Target: ATP synthase subunit delta from Helicobacter hepaticus, MFNIISKKYTQALVDSGSNLDETLSILKGLSLALKDKRNADIIASPFLSKTQKEQFLLESVGKVDMKLQNFFRLLAQSDRILLIPYISDELERRLLARKKEYAATLTAKESLDTKTLEKIQDSLAKKLGVKLSIKQRLSEVDGIKLSVEDLGIEVSFSKERFSNDLKHHILKAL
Starting binder: NSSEENETAAMIFFIVMSAQYQLLLRSGEESEEEIEREFQEALEDFLDVLENGGDPDEFMDRWFNQ

Backbone model:
Amino acid sequence: MFNIISKKYTQALVDSGSNLDETLSILKGLSLALKDKRNADIIASPFLSKTQKEQFLLESVGKVDMKLQNFFRLLAQSDRILLIPYISDELERRLLARKKEYAATLTAKESLDTKTLEKIQDSLAKKLGVKLSIKQRLSEVDGIKLSVEDLGIEVSFSKERFSNDLKHHILKAL
Amino acid sequence: NSSEENETAAMIFFIVMSAQYQLLLRSGEESEEEIEREFQEALEDFLDVLENGGDPDEFMDRWFNQ
């Protein structure tokens, strides 16, 4: 539900012709401010009108172009200011994809060292022709998985079986 | 190269090769048979480098820049 609505608002920003790098910076600042419970409670308050919430939002962002002001007014009048963190995340994802910049996740039972992670990241970027950043996650399952969701890539294998197969090939060279 | 360094290099090569294989399949620009043959050849060449005591990092650098 929120993903669909946030994607529609993000598409509207992209279509508006606004400076998207500057817009993302503003949305990130607002997203951080909304992590403060006091600000979130003000925006969620039933004691403030939509117009009062709109004015609070516009005062918080300061001077921005008219297209972005109108976007914020639309969010406030639709009671959707709290979607800003989701809109920010979606816009960032689209700007990374526009620059052919992708997020990858490597899942393993043990952390790979930094040198190995950097080699995987750089090698993937070169071979796939994209900019790519890798985030590592730990799992209790004994295996290695690499995912690049926006490219539809998922590689997985058993570390133990892979190591045994490799040893078999090397021993044949004797 | 140590056995541990060769294992790490092989893991990196396999991850990158597999990722590219999936991307090429989705593009539809080459047949699955052609893509599989290319990757089988690349894997065999990589393993020959390991078996003959060559430098796997040098091989991967050439392969990744193709």

All the structures here are modelled, and each verdict on binding is computed, not measured at the bench.

## I15L with E51R

The first candidate makes two replacements in the starting design, which serves as the baseline. On the binder's helix 1, Ile15 sits against the target's Ile120, Leu146 and Phe157. On helix 2, Glu51 rests on the target's His169 and Ala173. Do I15L and E51R together improve predicted binding, or are they a liability?

Neither; the prediction is neutral, and the baseline stands. Leu15 keeps Leu146 and Phe157 and trades Ile120 for Val155. Arg51 touches Ile170 and Ala173. Leucine is as large and greasy as isoleucine, which probably explains why little changes at position 15.

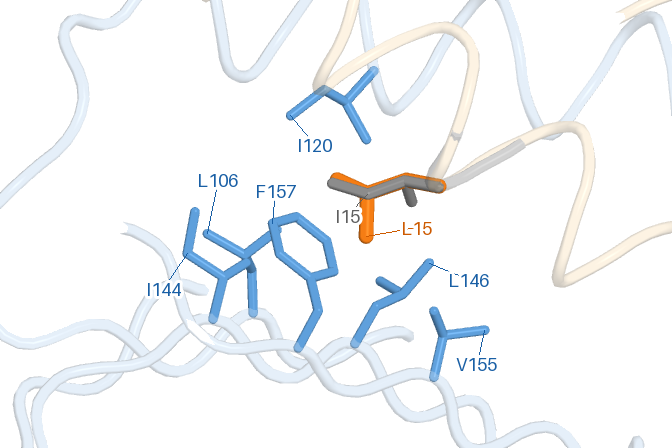
I15L beside the target's Ile120, Leu146, Val155 and Phe157, with the old side chain in gray, the new one in orange and the target's residues in blue. These views use one predicted model apiece and draw its polar contacts as dashes; only those that persist from model to model count as bonds in the text.

## T8R with L23F

Both replacements fall on helix 1. Thr8 only grazes the target's Thr116, while Leu23 lies against its Leu128. Is predicted binding to the target diminished in the T8R and L23F variant?

No; it is enhanced, by a clear margin, so both replacements join the baseline. Arg8 forms a salt bridge with the target's Asp113, and Phe23 reaches Leu151 and Ile153 as well as Leu128. Opposite charges and a larger greasy surface are plausible reasons, but the two changes arrive together, so neither can claim the gain alone.

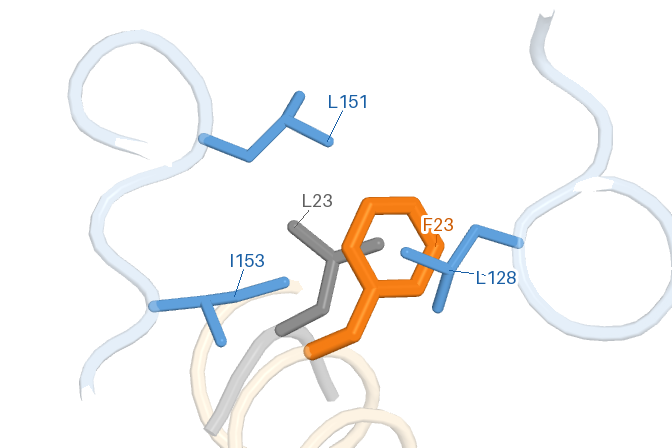
L23F beside the target's Leu128, Leu151 and Ile153.

## Q22W with F64N

Now the baseline carries Arg8 and Phe23. Gln22, on helix 1, hydrogen-bonds through its side chain to the backbone of the target's Glu154. Phe64, on helix 3, covers the target's Ser123. I hope you don't mind my asking, but do Q22W and F64N reduce how well the binder is predicted to hold the target?

No, the expected hold is essentially unaffected, and the baseline stays put. Trp22 gives up the hydrogen bond and merely brushes Val155. Asn64 hydrogen-bonds to Ser123 and also touches Lys126. Perhaps the polar contact gained at one site offsets the one lost at the other.

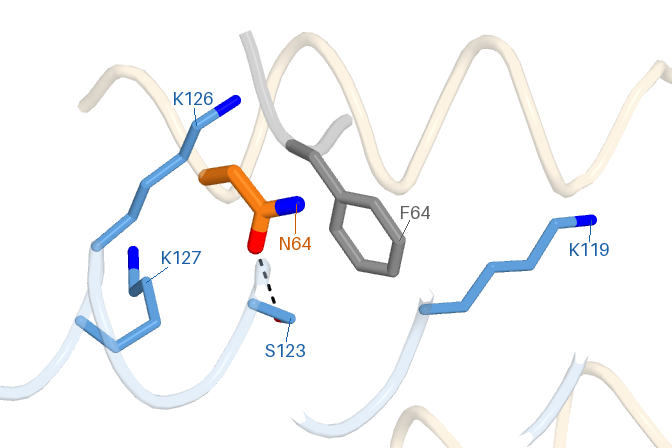
F64N beside the target's Lys119, Ser123, Lys126 and Lys127.

## A19Y with F64L

Ala19, on helix 1, has only slight contact with the target's Leu124, Leu128, Ile153 and Val155. Phe64 again covers Ser123. Sort the pair A19Y and F64L into one of three bins: predicted stronger binder, weaker binder, or no change.

No change, near enough, and the baseline is kept. That may surprise you, because Tyr19 now presses on six target residues, among them Leu146 and Val148, and hydrogen-bonds to the backbone of Ile153. Leu64 adds Lys126 and Lys127 to Ser123. Elsewhere, though, the binder's Gln22 loses its bond to Glu154, which may cancel some of the benefit.

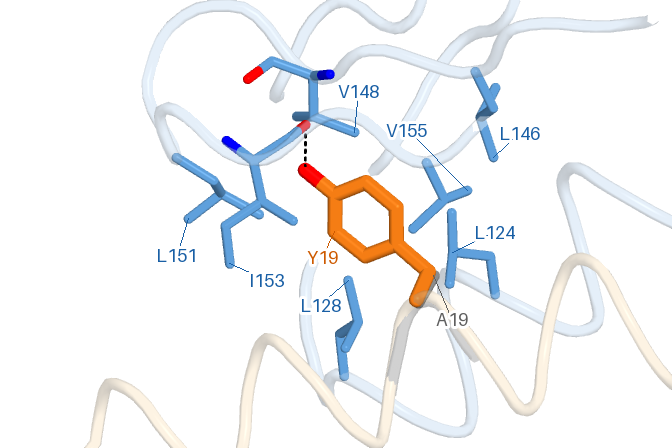
A19Y among the target's Leu124, Leu128, Leu146, Val148, Ile153 and Val155, with the old binder laid onto the new pose.

## M11W with L43Y

Met11, on helix 1, nestles against the target's Leu112 and Ile144. Leu43, on helix 2, has no steady partner on the target. Do M11W and L43Y confer improved predicted recognition?

No, predicted recognition worsens, and severely; neither replacement is kept. Trp11 holds Ile144 and picks up Phe157, Lys159 and Phe162, but leaves Leu112. Tyr43 just reaches Asp165. More contacts, yet a much poorer result: the bulk of tryptophan may suit this site badly, though the pairing leaves that unproven.

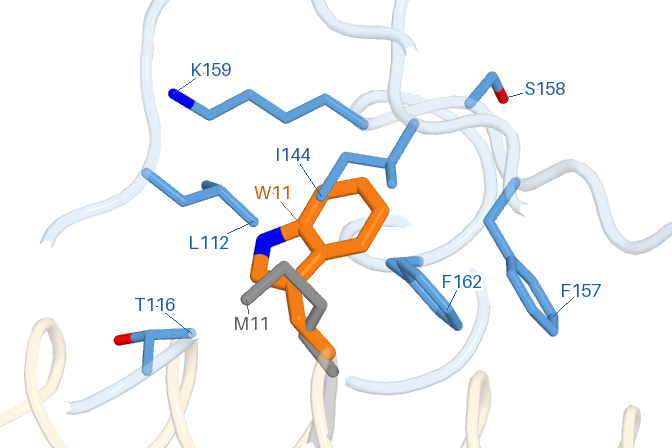
M11W beside the target's Leu112, Ile144, Phe157, Lys159 and Phe162.

## I15A

Return to Ile15 on helix 1, which touches the target's Ile120, Leu146 and Phe157. In a hypothetical where the baseline acquires I15A alone, which direction would predicted binding move?

Downward, most likely, and a long way. The baseline remains as it was. The model no longer settles on a trustworthy placement, so there are no new contacts to read. Alanine is far smaller than isoleucine, and the likely reason is that it leaves this greasy site underfilled. Leucine, similar in size, comes through without such a loss.

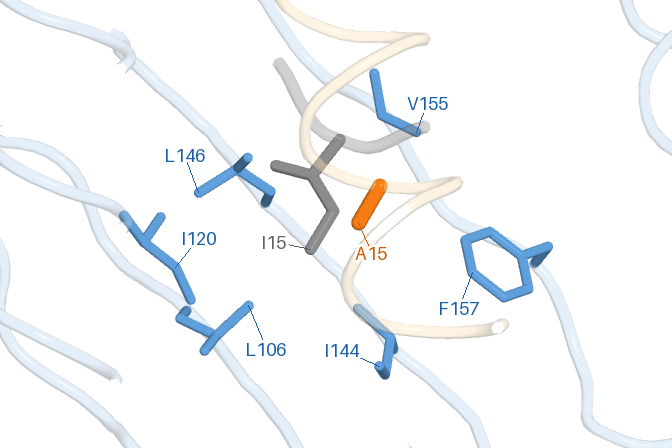
I15A beside the target's Ile120, Leu146 and Phe157.

## E51Y with N65E

Glu51, on helix 2, touches the target's His169. Asn65, on helix 3, hydrogen-bonds to its Lys126. Do E51Y and N65E improve predicted binding, or are they a liability?

Neither; the forecast is roughly neutral, and the baseline is unchanged. Tyr51 moves its contact to Ile170 and Ala173, while Glu65 forms a salt bridge with Lys126. An acid facing a lysine makes chemical sense, but here it replaces a hydrogen bond that already exists, which may be why nothing is gained overall.

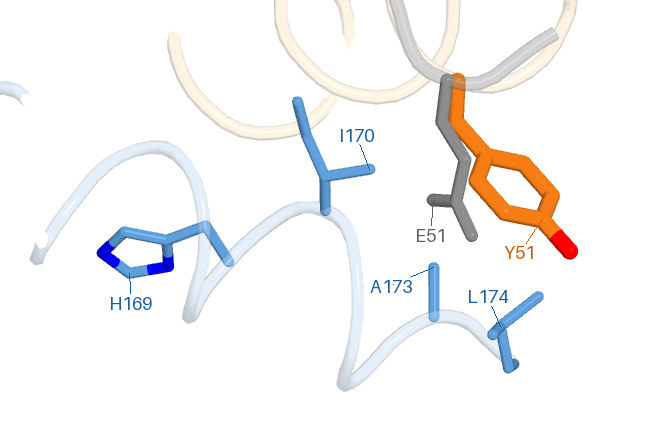
E51Y beside the target's His169, Ile170 and Ala173.

## Q40R

Gln40, on helix 2, has no steady contact with the target. Is predicted binding diminished in the Q40R variant?

No, it is about undiminished, nor does it rise, so the baseline holds. Arg40 finds no steady partner either. Elsewhere, the binder's Arg8 now sits near the target's Lys115, a meeting of like charges. A side chain that doesn't reach the target probably has little influence on the interface.

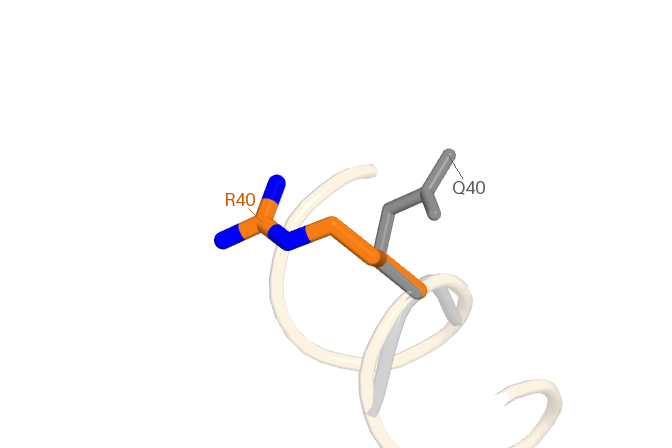
Q40R with the old binder laid onto the new pose, where no target residue lies close enough to be drawn.

## E44L

Glu44, also on helix 2, makes no steady contact with the target. I hope you don't mind my asking, but does E44L reduce how well the binder is predicted to hold on?

No, the modelled hold is much the same, and the baseline goes forward unaltered. Leu44 only skims Ala173. The pose shifts, with the binder's Leu47 gaining Leu166 while its Ala10 loses that same residue. These exchanges may simply balance.

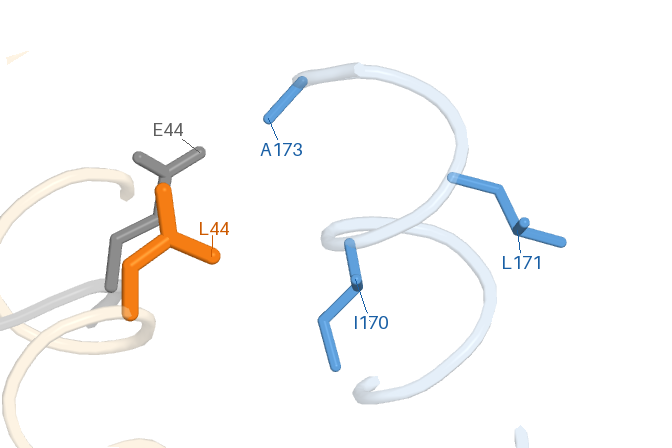
E44L beside the target's Ile170, Leu171 and Ala173.

## E44I

Same position, same idle Glu44, different side chain. Sort E44I into one of three bins: predicted stronger binder, weaker binder, or no change.

No change to speak of, and the baseline stays. Ile44 has no steady contact. Around it, the binder's Glu7 gains a salt bridge with the target's Lys159, while Glu51 lets go of His169. The likely reading is that position 44 sits too far out for a greasy side chain to help.

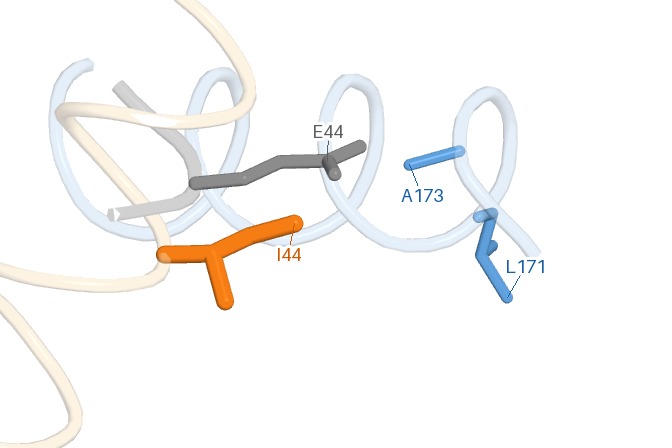
E44I near the target's Leu171 and Ala173.

## S18V

Ser18, on helix 1, lies against the target's Val155. Does S18V confer improved predicted recognition?

No; predicted recognition is practically unaffected, and the baseline is retained. Val18 touches the same Val155. You might expect a greasy side chain to do better than a polar one here, but the contact itself is not new, which may be why the change counts for little.

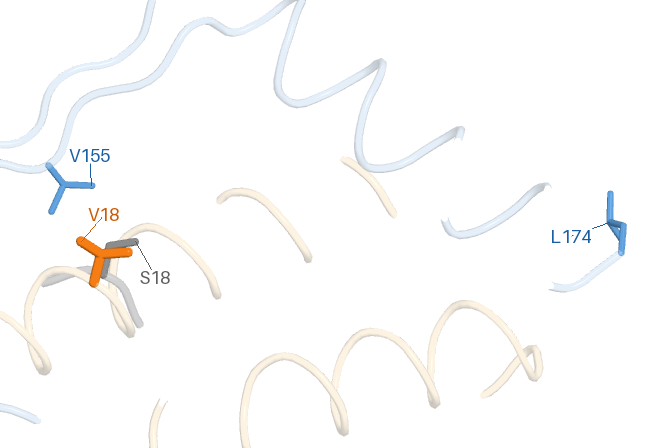
S18V beside the target's Val155 and Leu174.

## E44M

Glu44 once more, still without a steady partner. In a hypothetical where the baseline acquires E44M, which direction would predicted binding move?

Probably nowhere; it stays about flat, and the baseline stands. Met44, too, finds no steady contact. Leucine, isoleucine and methionine thus all leave the prediction where it was, consistent with a position that has little hold on the target.

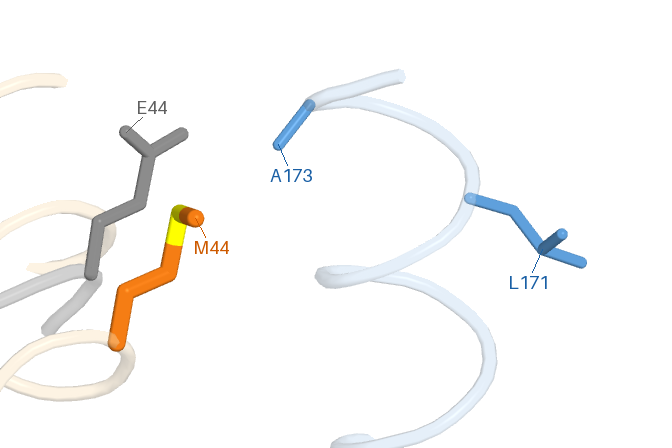
E44M near the target's Leu171 and Ala173.

## I12T

Ile12, on helix 1, covers the target's Thr116, Lys119 and Ile120. Does I12T improve predicted binding, or is it a liability?

It's a liability by prediction, and a plain one, so the baseline keeps Ile12. Thr12 holds on to Ile120 alone. Threonine is smaller and more polar than isoleucine, so it probably gives this greasy contact less to work with.

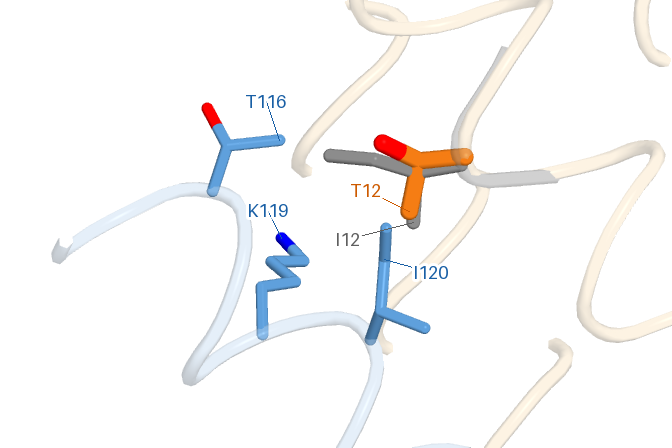
I12T beside the target's Thr116, Lys119 and Ile120.

## A19L with Q66D

Ala19 still makes only light contact with the target. Gln66, in the loop at the binder's end, grazes the target's Lys127. Is predicted binding diminished in the A19L and Q66D variant?

Yes, diminished, and heavily; the baseline is unchanged. Leu19 leans on Leu124 and Leu146, and Asp66 still grazes Lys127. But the pose shifts, and the binder's Ile12 loses Lys119 and Ile120. That displacement may be the cost. Size alone can't be blamed, since the larger tyrosine at position 19 does no such harm in its own pairing.

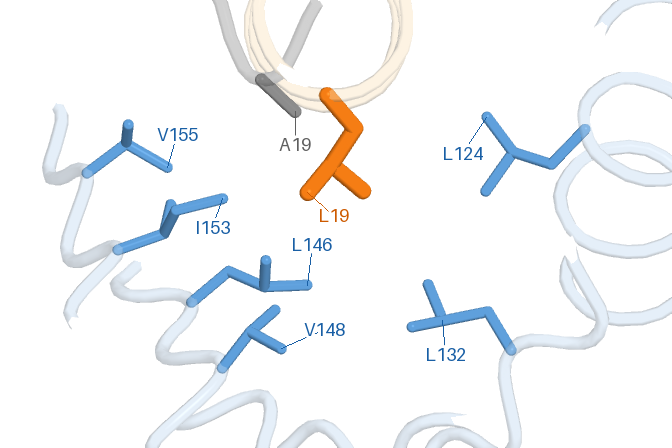
A19L beside the target's Leu124, Leu146, Val148, Ile153 and Val155.

## F64I

Phe64, on helix 3, touches the target's Ser123. I hope you don't mind my asking, but does F64I on its own reduce how well the binder is predicted to hold the target?

No, the predicted hold becomes clearly firmer, and F64I joins the baseline. Ile64 touches Lys126 and Lys127 as well as Ser123. The wider contact may help, but it isn't a full explanation: Leu64 reaches the same three residues, and its pairing with A19Y shows no gain.

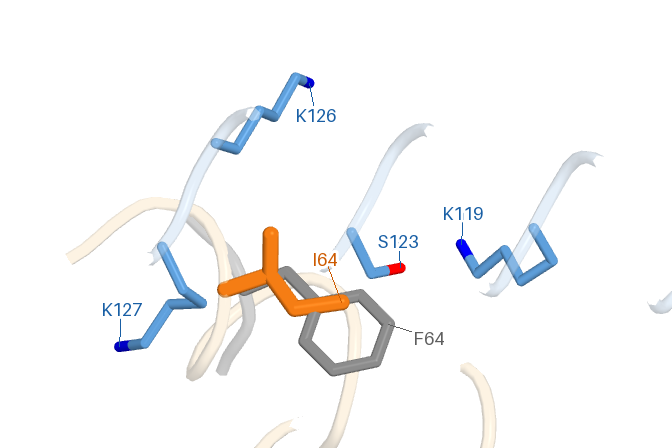
F64I beside the target's Ser123, Lys126 and Lys127.

## Q40R on the current baseline

With Ile64 in place, Gln40 still has no steady contact. Sort Q40R into one of three bins: predicted stronger binder, weaker binder, or no change.

No change worth the name, so the baseline keeps Gln40. Arg40 now brushes the target's Lys172. Both are positively charged, so there is little reason to expect an attraction.

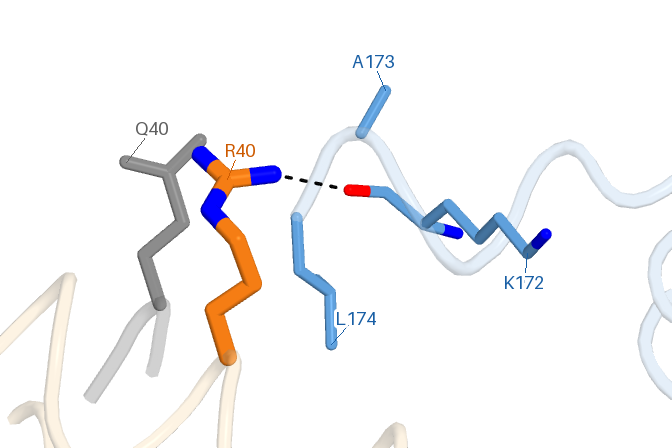
Q40R near the target's Lys172, Ala173 and Leu174.

## The final design

The best design overall is the start plus T8R, L23F and F64I, and it is predicted to bind better than the start.

Final binder: NSSEENERAAMIFFIVMSAQYQFLLRSGEESEEEIEREFQEALEDFLDVLENGGDPDEFMDRWINQ

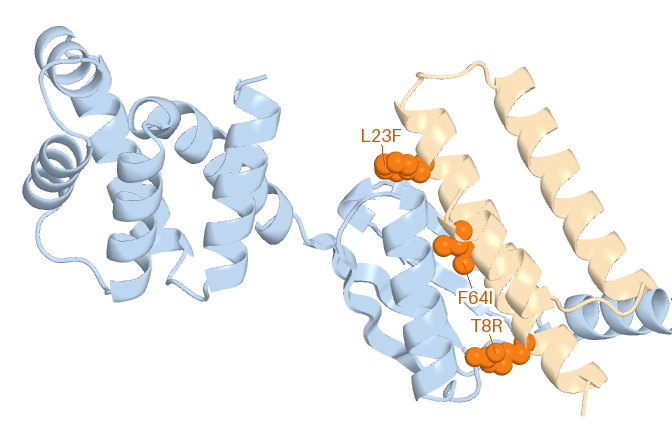
The whole final complex, with the target in pale blue, the binder in pale orange and the side chains that differ from the start as orange spheres.

## What this target wants from a binder

The predictions favor a greasy face on helix 1. Position 15 wants a sizeable aliphatic side chain: isoleucine or leucine serves, alanine does not. Position 12 favors isoleucine over threonine. Methionine suits position 11, and tryptophan there is suspect, though tested only alongside L43Y. Arg8 and Phe23 are favored as a pair, with their shares unknown.

On helix 3, isoleucine is the best choice seen at position 64, beside the target's Ser123, Lys126 and Lys127. At position 19, alanine is the safe choice; leucine fares badly and tyrosine evenly, each in a pair.

Positions 18, 40 and 44 offer little leverage in the replacements tried, and 51 looks similar, though only in pairs. Above all, avoid shrinking the greasy side chains at 12 and 15, and don't take a longer list of contacts as proof of a better binder.